The starting design is a 121-residue nanobody (VHH) modelled against N(4)-acetylcytidine amidohydrolase from Gammaproteobacteria. Its binding loops and adjoining residues sit across a patch of helices, strands and loops that presents both hydrophobic and charged side chains.

Starting design: QLQLVESGGGLVQPGGSLRLSCAASGFSLDHNRLAWVRQPHGKGLEYIATIWIFENETWYSDSVKGRFTISRDNAKNTLYLQMNSLKPEDTAMYYCARLPNSMSDRKIEYKGQGTQVTVSS

Target: MDKITFFTRMERQILSGKKTATIRNKSESHYFAGQIVEAFTLEDSRKICQLEILGIESVEFEQLSRVHAKAENLPFVFMLKWILRKIYPTENSLYFIRFRVVEN

In silico complex, binder last:
């Protein structure tokens, strides 16, 4: 089964449905709508849940908006942009990956 | 040249405390995700604490949660690990490490030579 990892602090946000997307670079964007993936914590590789990928949309860094920040459970676009620049310092073409928790 | 230098290890009795320091040179700690990892003799590395660019973005393994505290002083470019209520099981070589900021990669980019902590009566 395909996998996706998140920082451990994201676990409660994902399980509660407050975080409904992740923004990744191209190397971490090879998902498709309808795909079921196992979500793991990055730090200790612990299983969080299964997610269904709802869609993947390319987005340019400068076009990130409140829709993207809300899906990432962040209150402001500038916070989203700042975090993404720490992760992807020079990449402008990003991928908005929407998901939901699979009830099982 | 990138360098991480751990210090502050030693021999301590169970229940005691130690404070480890990690001096960084060649890069700034405040732009990187950082970790303390330990290796008991003859065993693999264990990630025990991480801290990210936000000081409140910490994680601890269950084996040390509530007893150990990771922190850093960006002005001194130094990472710390405060270890309280030490147990014989905490005996290990302790390393500070730089990790990728990636959400998908936890490979250690660089770690120091380590400092030995021995908890024994």
């Amino acid at each position: 089964m395909d996998k996706i990892t998140f920082f451990t602090r994201m676990e409660r946000q994902i399980l509660s449905g407050k975080k409904t997307a992740t923004i990744r670079n191209k190397s971490e964007s090879h998902y498709f709508a309808g795909q079921i993936v196992e979500a793991f914590t990055l730090e200790d590789s612990r299983k969080i849940c299964q997610l269904e990928i709802l869609g993947i949309e390319s987005v340019e860094f400068e076009q990130l908006s409140r829709v993207h920040a809300k899906a990432e459970n962040l209150p402001f676009v500038f916070m989203l942009k700042w975090i993404l620049r720490k992760i992807y310092p020079t990449e402008n073409s990003l991928y908005f990956i929407r998901f939901r928790v699979v009830e099982n | 040249q990138l360098q991480l230098v751990e210090s502050g290890g030693g021999l301590v009795q169970p229940g005691g405390s130690l404070r480890l320091s990690c001096a960084a040179s060649g890069f700034s700690l405040d732009h990187n995700r950082l970790a303390w990892v330990r290796q008991p003799h003859g065993k693999g590395l264990e990630y025990i604490a991480t801290i990210w660019i936000f000081e409140n973005e910490t994680w601890y393994s269950d084996s040390v949660k509530g007893r150990f505290t990771i922190s850093r002083d960006n002005a001194k470019n130094t990472l710390y690990l405060q270890m309280n209520s030490l147990k014989p099981e905490d005996t290990a070589m302790y390393y500070c490490a730089r990790l990728p900021n990636s959400m998908s990669d936890r490979k250690i980019e660089y770690k120091g030579q380590g400092t030995q902590v021995t908890v024994s009566s």

All structures, and all verdicts on whether binding rises, falls or holds, are computed rather than measured. Numbering is sequential along each chain, not by an antibody scheme, and residues belong to the binder unless marked as the target's. Each mutant is made from, and compared with, the best design so far, called the template.

R33L replaces an arginine that rests against target F7. Predicted affinity decreases relative to the template. The mutant cannot be placed reliably, but leucine may lack the reach and polar tip that suit this site.

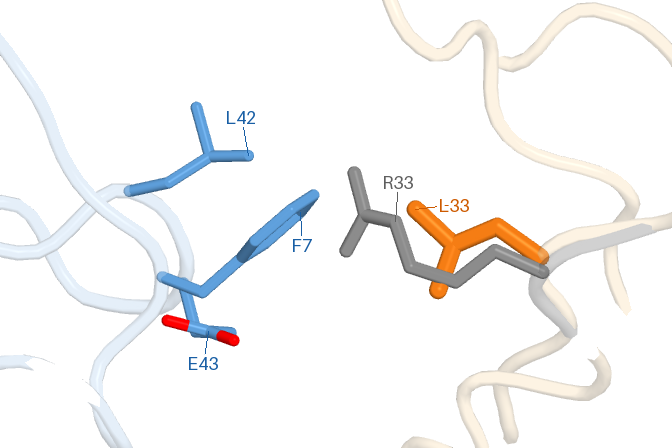
R33L laid onto the template's pose near target F7, L42 and E43, with the old side chain gray, the new one orange and target residues blue. The close-ups each come from a single predicted structure, whose polar contacts are dashed; only those that persist from model to model count as bonds in the text.

E57R reverses the charge of a glutamate that lies along target R9 and forms a salt bridge with it. Computed binding strength is lower than for the template. No dependable pose emerges, and repulsion between the two arginines is a likely cause.

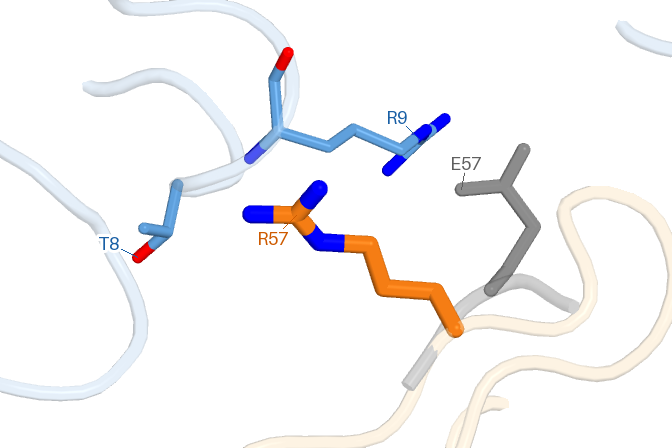
E57R with target T8 and R9.

S104G removes a side chain that touches and hydrogen-bonds to target E28. With this substitution, the binder is expected to underperform the template. Its placement is uncertain, but glycine has no hydroxyl to offer the carboxylate and may also loosen the loop.

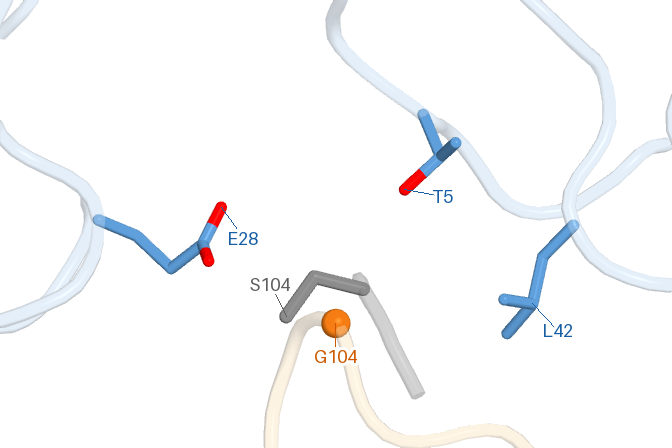
S104G laid onto the template's pose, with target T5, E28 and L42.

F54R exchanges a phenylalanine that lies against W82 and I83 on a target helix. So edited, the binder is predicted to bind less strongly. The model settles on no clear arrangement; a charged group probably suits these hydrophobic neighbours poorly, especially near target K86.

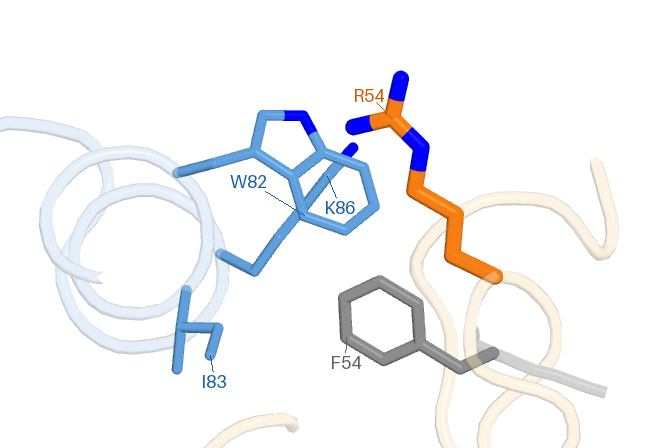
F54R laid onto the template's pose, with target W82, I83 and K86.

N101E alters an asparagine that hydrogen-bonds to the backbone of target K86. The binder ends up binding far worse in the prediction, with no trustworthy pose. An amide can donate a hydrogen bond to a backbone carbonyl, whereas the longer, charged glutamate cannot, which may explain the loss.

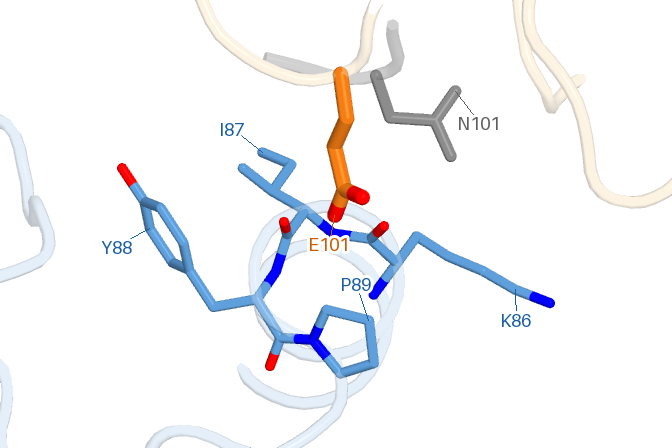
N101E laid onto the template's pose, with target K86, I87, Y88 and P89.

W59N replaces a tryptophan that covers target T8, E43 and D44. The modelled complex seems more loosely bound, and its geometry is unresolved. Asparagine is presumably too small to span the surface that the flat indole ring covers.

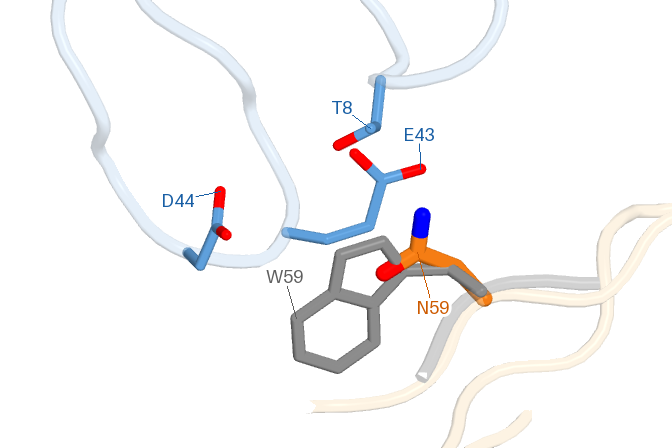
W59N with target T8, E43 and D44.

E57F puts an aromatic ring in place of the glutamate paired with target R9. Predicted affinity increases greatly, and this mutant becomes the template. F57 still lies along target R9 and also reaches target F7, suggesting that nonpolar packing is worth more here than the salt bridge. Neighbours adjust too: W52 gains target I87, I53 gains target F7, and R33 moves from target F7 to target L42. H31 and N101 lose their hydrogen bonds to target K86.

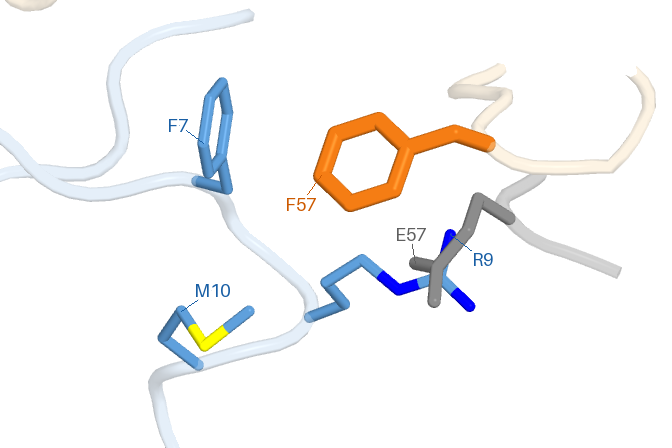
E57F with target F7, R9 and M10.

H31D changes a histidine that now has no consistent contact with the target. Computed binding strength is higher than for the template, and the substitution is carried forward. D31 forms a salt bridge with target K86, a charge pairing that probably underlies the gain. R33 also leaves target L42, returns to target F7 and forms a salt bridge with target E43, while I53 trades target F7 and I87 for target W82.

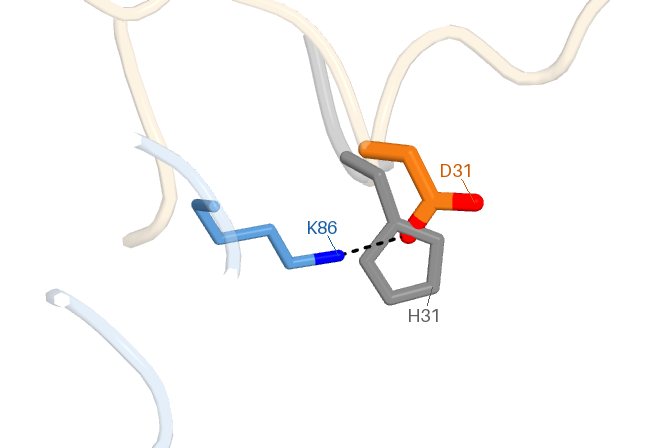
H31D with target K86, the previous binder laid onto the new pose.

N56R replaces an asparagine that makes a backbone hydrogen bond with target R9. As long as it is included, the binder is expected to trail the template. The backbone bond survives, but the salt bridge from R33 to target E43 is lost. A further positive charge beside target R9 may also be unfavorable.

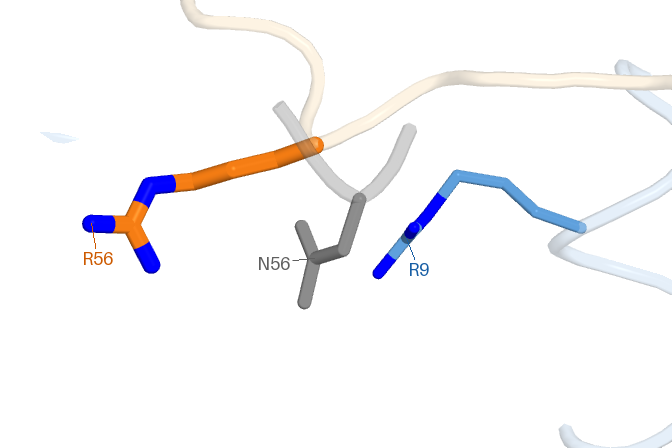
N56R with target R9.

S102M enlarges a serine that only grazes target F7, E28, L42 and I87. The edited binder is predicted to bind much less strongly and finds no convincing position. The serine probably occupies a confined space that cannot take methionine.

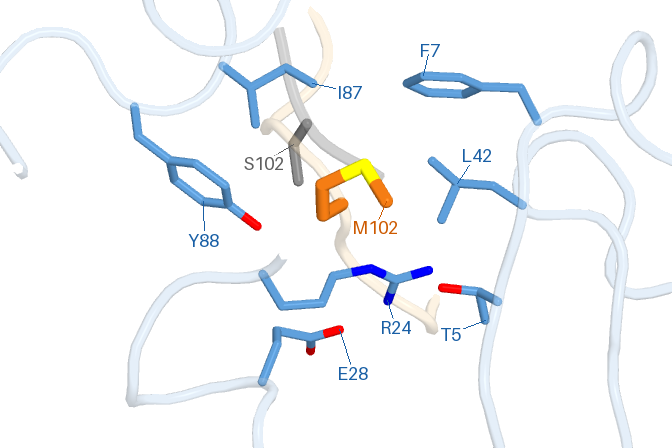
S102M amid target T5, F7, R24, E28, L42, I87 and Y88.

I53P replaces an isoleucine resting on target W82 and I83. Predicted binding ends up worse. P53 touches target K86 instead, and F54 picks up target I83, K86 and I87, but R33 loses target F7 and E43, and M103 loses target Y88. Proline's constrained backbone may reshape the loop at the expense of these more distant contacts.

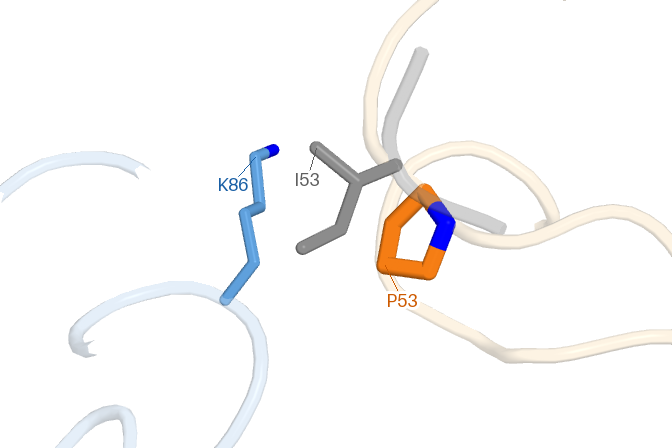
I53P with target K86, the previous binder laid onto the new pose.

F57W enlarges the ring that lies against target F7, R9 and M10. The modelled complex seems about as tightly bound, and the template keeps F57. W57 retains target R9 and M10 and swaps target F7 for target I83, while the backbone hydrogen bond between N56 and target R9 disappears. Gains and losses apparently balance.

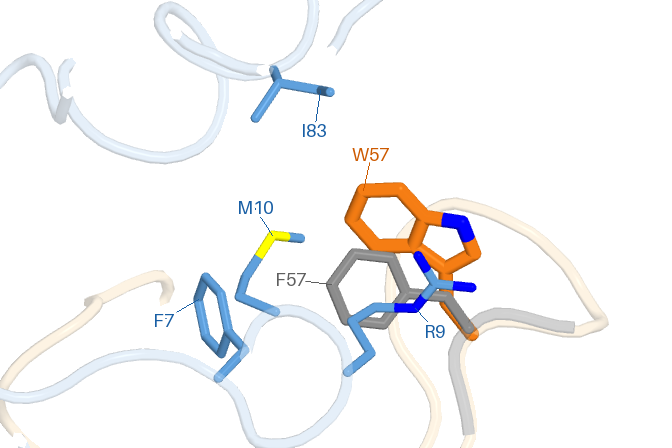
F57W with target F7, R9, M10 and I83.

S102G strips the side chain from the serine that lightly brushes target F7, E28, L42 and I87. Predicted affinity decreases sharply. G102 no longer reaches target E28, M103 loses target I87 and Y88, and R33 loses its salt bridge. Since methionine also fares badly, the position seems to need a small residue that is less flexible than glycine.

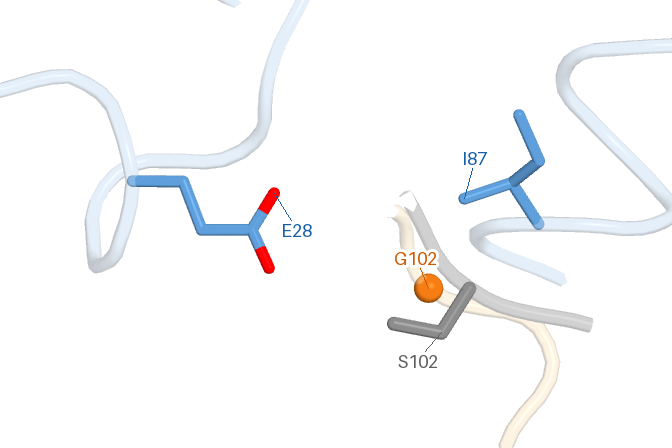
S102G with target E28 and I87.

S104F replaces the serine hydrogen-bonded to target E28. Computed binding strength falls below that of the template. F104 leans on target E28 without the hydrogen bond, and R33 loses target F7 and E43. I53 shifts from target W82 to target F7, F54 gains target I83, and D30 gains a backbone hydrogen bond with target K86. As with glycine, the missing hydroxyl is a plausible cause.

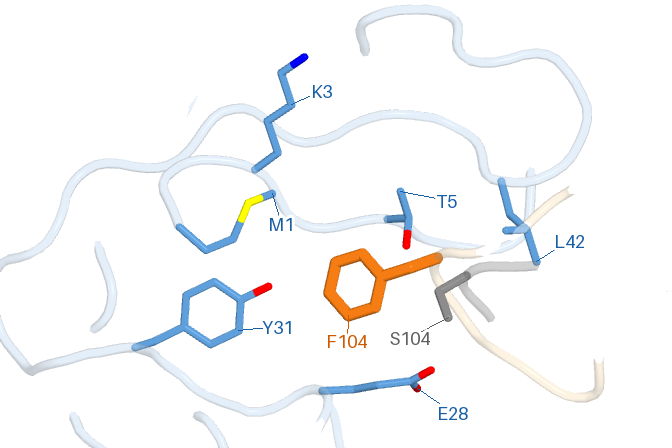
S104F with target residues including T5, E28, Y31 and L42.

R33N shortens the arginine that now both contacts target F7 and pairs with target E43. With this substitution, the binder is expected to fall far short of the template. No reliable pose is obtained. Like leucine, asparagine has neither the length nor the charge of arginine, so it probably cannot serve both partners.

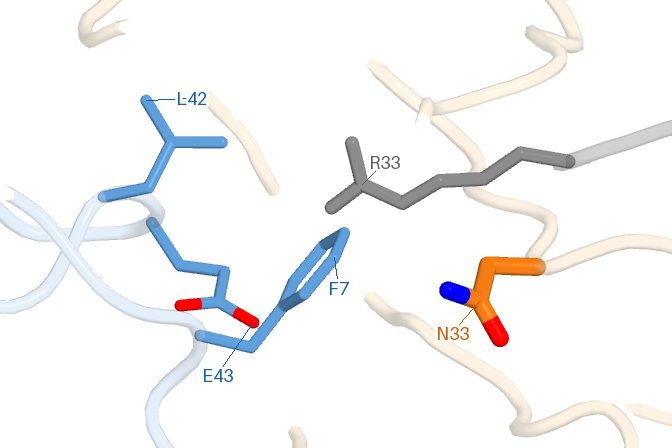
R33N with target F7, L42 and E43.

D105Y replaces an aspartate in only marginal contact with target L42. This binder is predicted to bind much more weakly. Y105 remains just as marginal, and although S102 gains a hydrogen bond to target E28, R33 loses target F7 and E43, and M103 loses target Y88. The aspartate may act indirectly, by helping to position its own loop and R33.

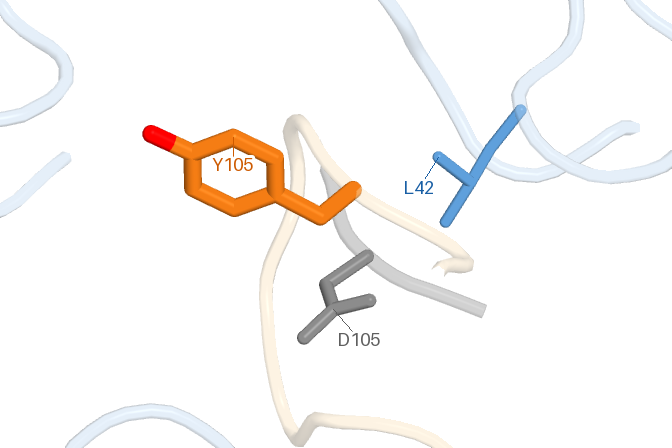
D105Y with target L42.

D30S removes the charge from a residue with no lasting target contact. The binder ends up binding better in the prediction, and the mutant becomes the template. S30 has no lasting contact either, and no contacts change elsewhere, so they do not explain the gain.

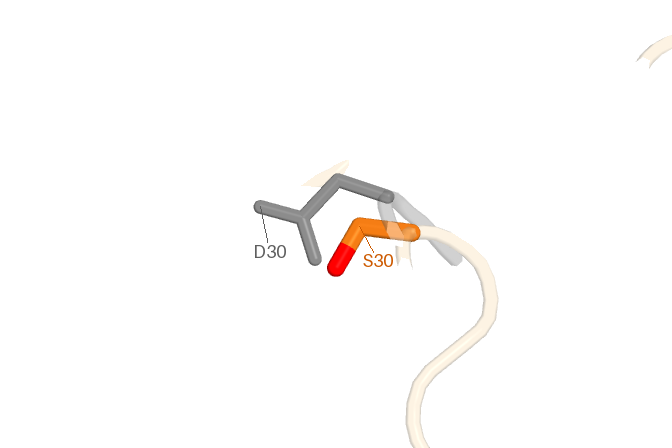
D30S, with no target residue close enough to be drawn.

F54M exchanges the ring lying against target W82 for a flexible hydrophobic chain. The modelled complex seems less tightly held. M54 still touches target W82 and S102 gains a hydrogen bond to target E28, but R33 loses its salt bridge and N101 its packing against target K86. Taken with F54R, this suggests that a rigid aromatic ring suits the site better than a flexible chain, charged or not.

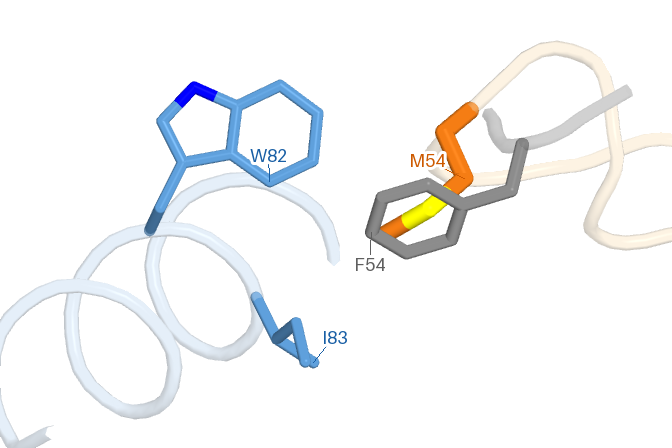
F54M with target W82 and I83.

N101I replaces an asparagine that, in this template, rests on target K86 and again hydrogen-bonds to its backbone. Predicted affinity decreases steeply. I101 touches target K86 and I87 but makes no hydrogen bond. S104 gains packing against target E28, while M103 loses target I87 and Y88 and R33 loses its salt bridge. Neither isoleucine nor glutamate has a side-chain donor, which suggests that the amide anchors this loop.

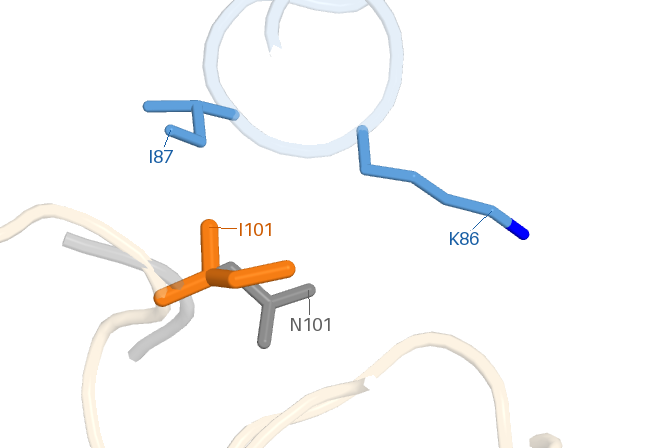
N101I with target K86 and I87.

The highest-ranked design in the series carries D30S, H31D and E57F. It is predicted to bind far better than the starting design, and its interface is modelled with confidence.

Final design: QLQLVESGGGLVQPGGSLRLSCAASGFSLSDNRLAWVRQPHGKGLEYIATIWIFENFTWYSDSVKGRFTISRDNAKNTLYLQMNSLKPEDTAMYYCARLPNSMSDRKIEYKGQGTQVTVSS

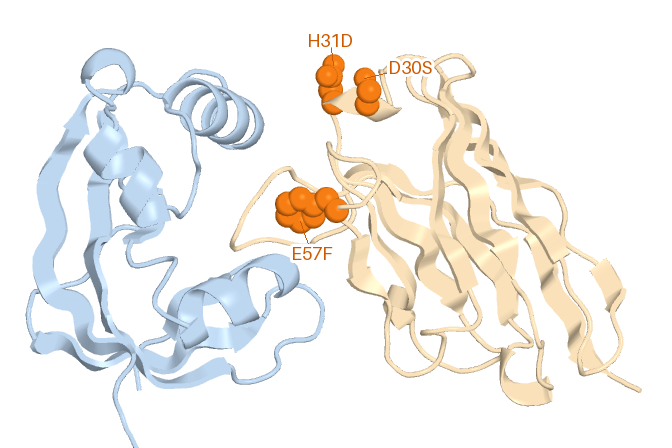
The whole final complex, with the target pale blue, the binder pale orange and the side chains that differ from the start as orange spheres.

Against this target, the predictions favor a hydrophobic, largely aromatic centre. Position 57 takes phenylalanine, or about equally tryptophan, against target R9 and M10, even though the arginine might seem to call for an acid. F54 meets target W82, and W59 spans target T8, E43 and D44. I53 lies against target W82 and K86, while W52 and M103, neither of which is varied, both contact target F7 and I87.

Around that centre they favor matched polar groups: aspartate at 31 for target K86, arginine at 33 for target F7 and E43, the N101 amide for the backbone of target K86, and the S104 hydroxyl for target E28. Residues with little direct contact also count, with serine preferred at 30 and 102 and aspartate at 105. The predictions disfavor positive charge at 54, 56 or 57, proline at 53, a flexible chain at 54, a small polar residue at 59, and either glycine or bulk at 102 and 104.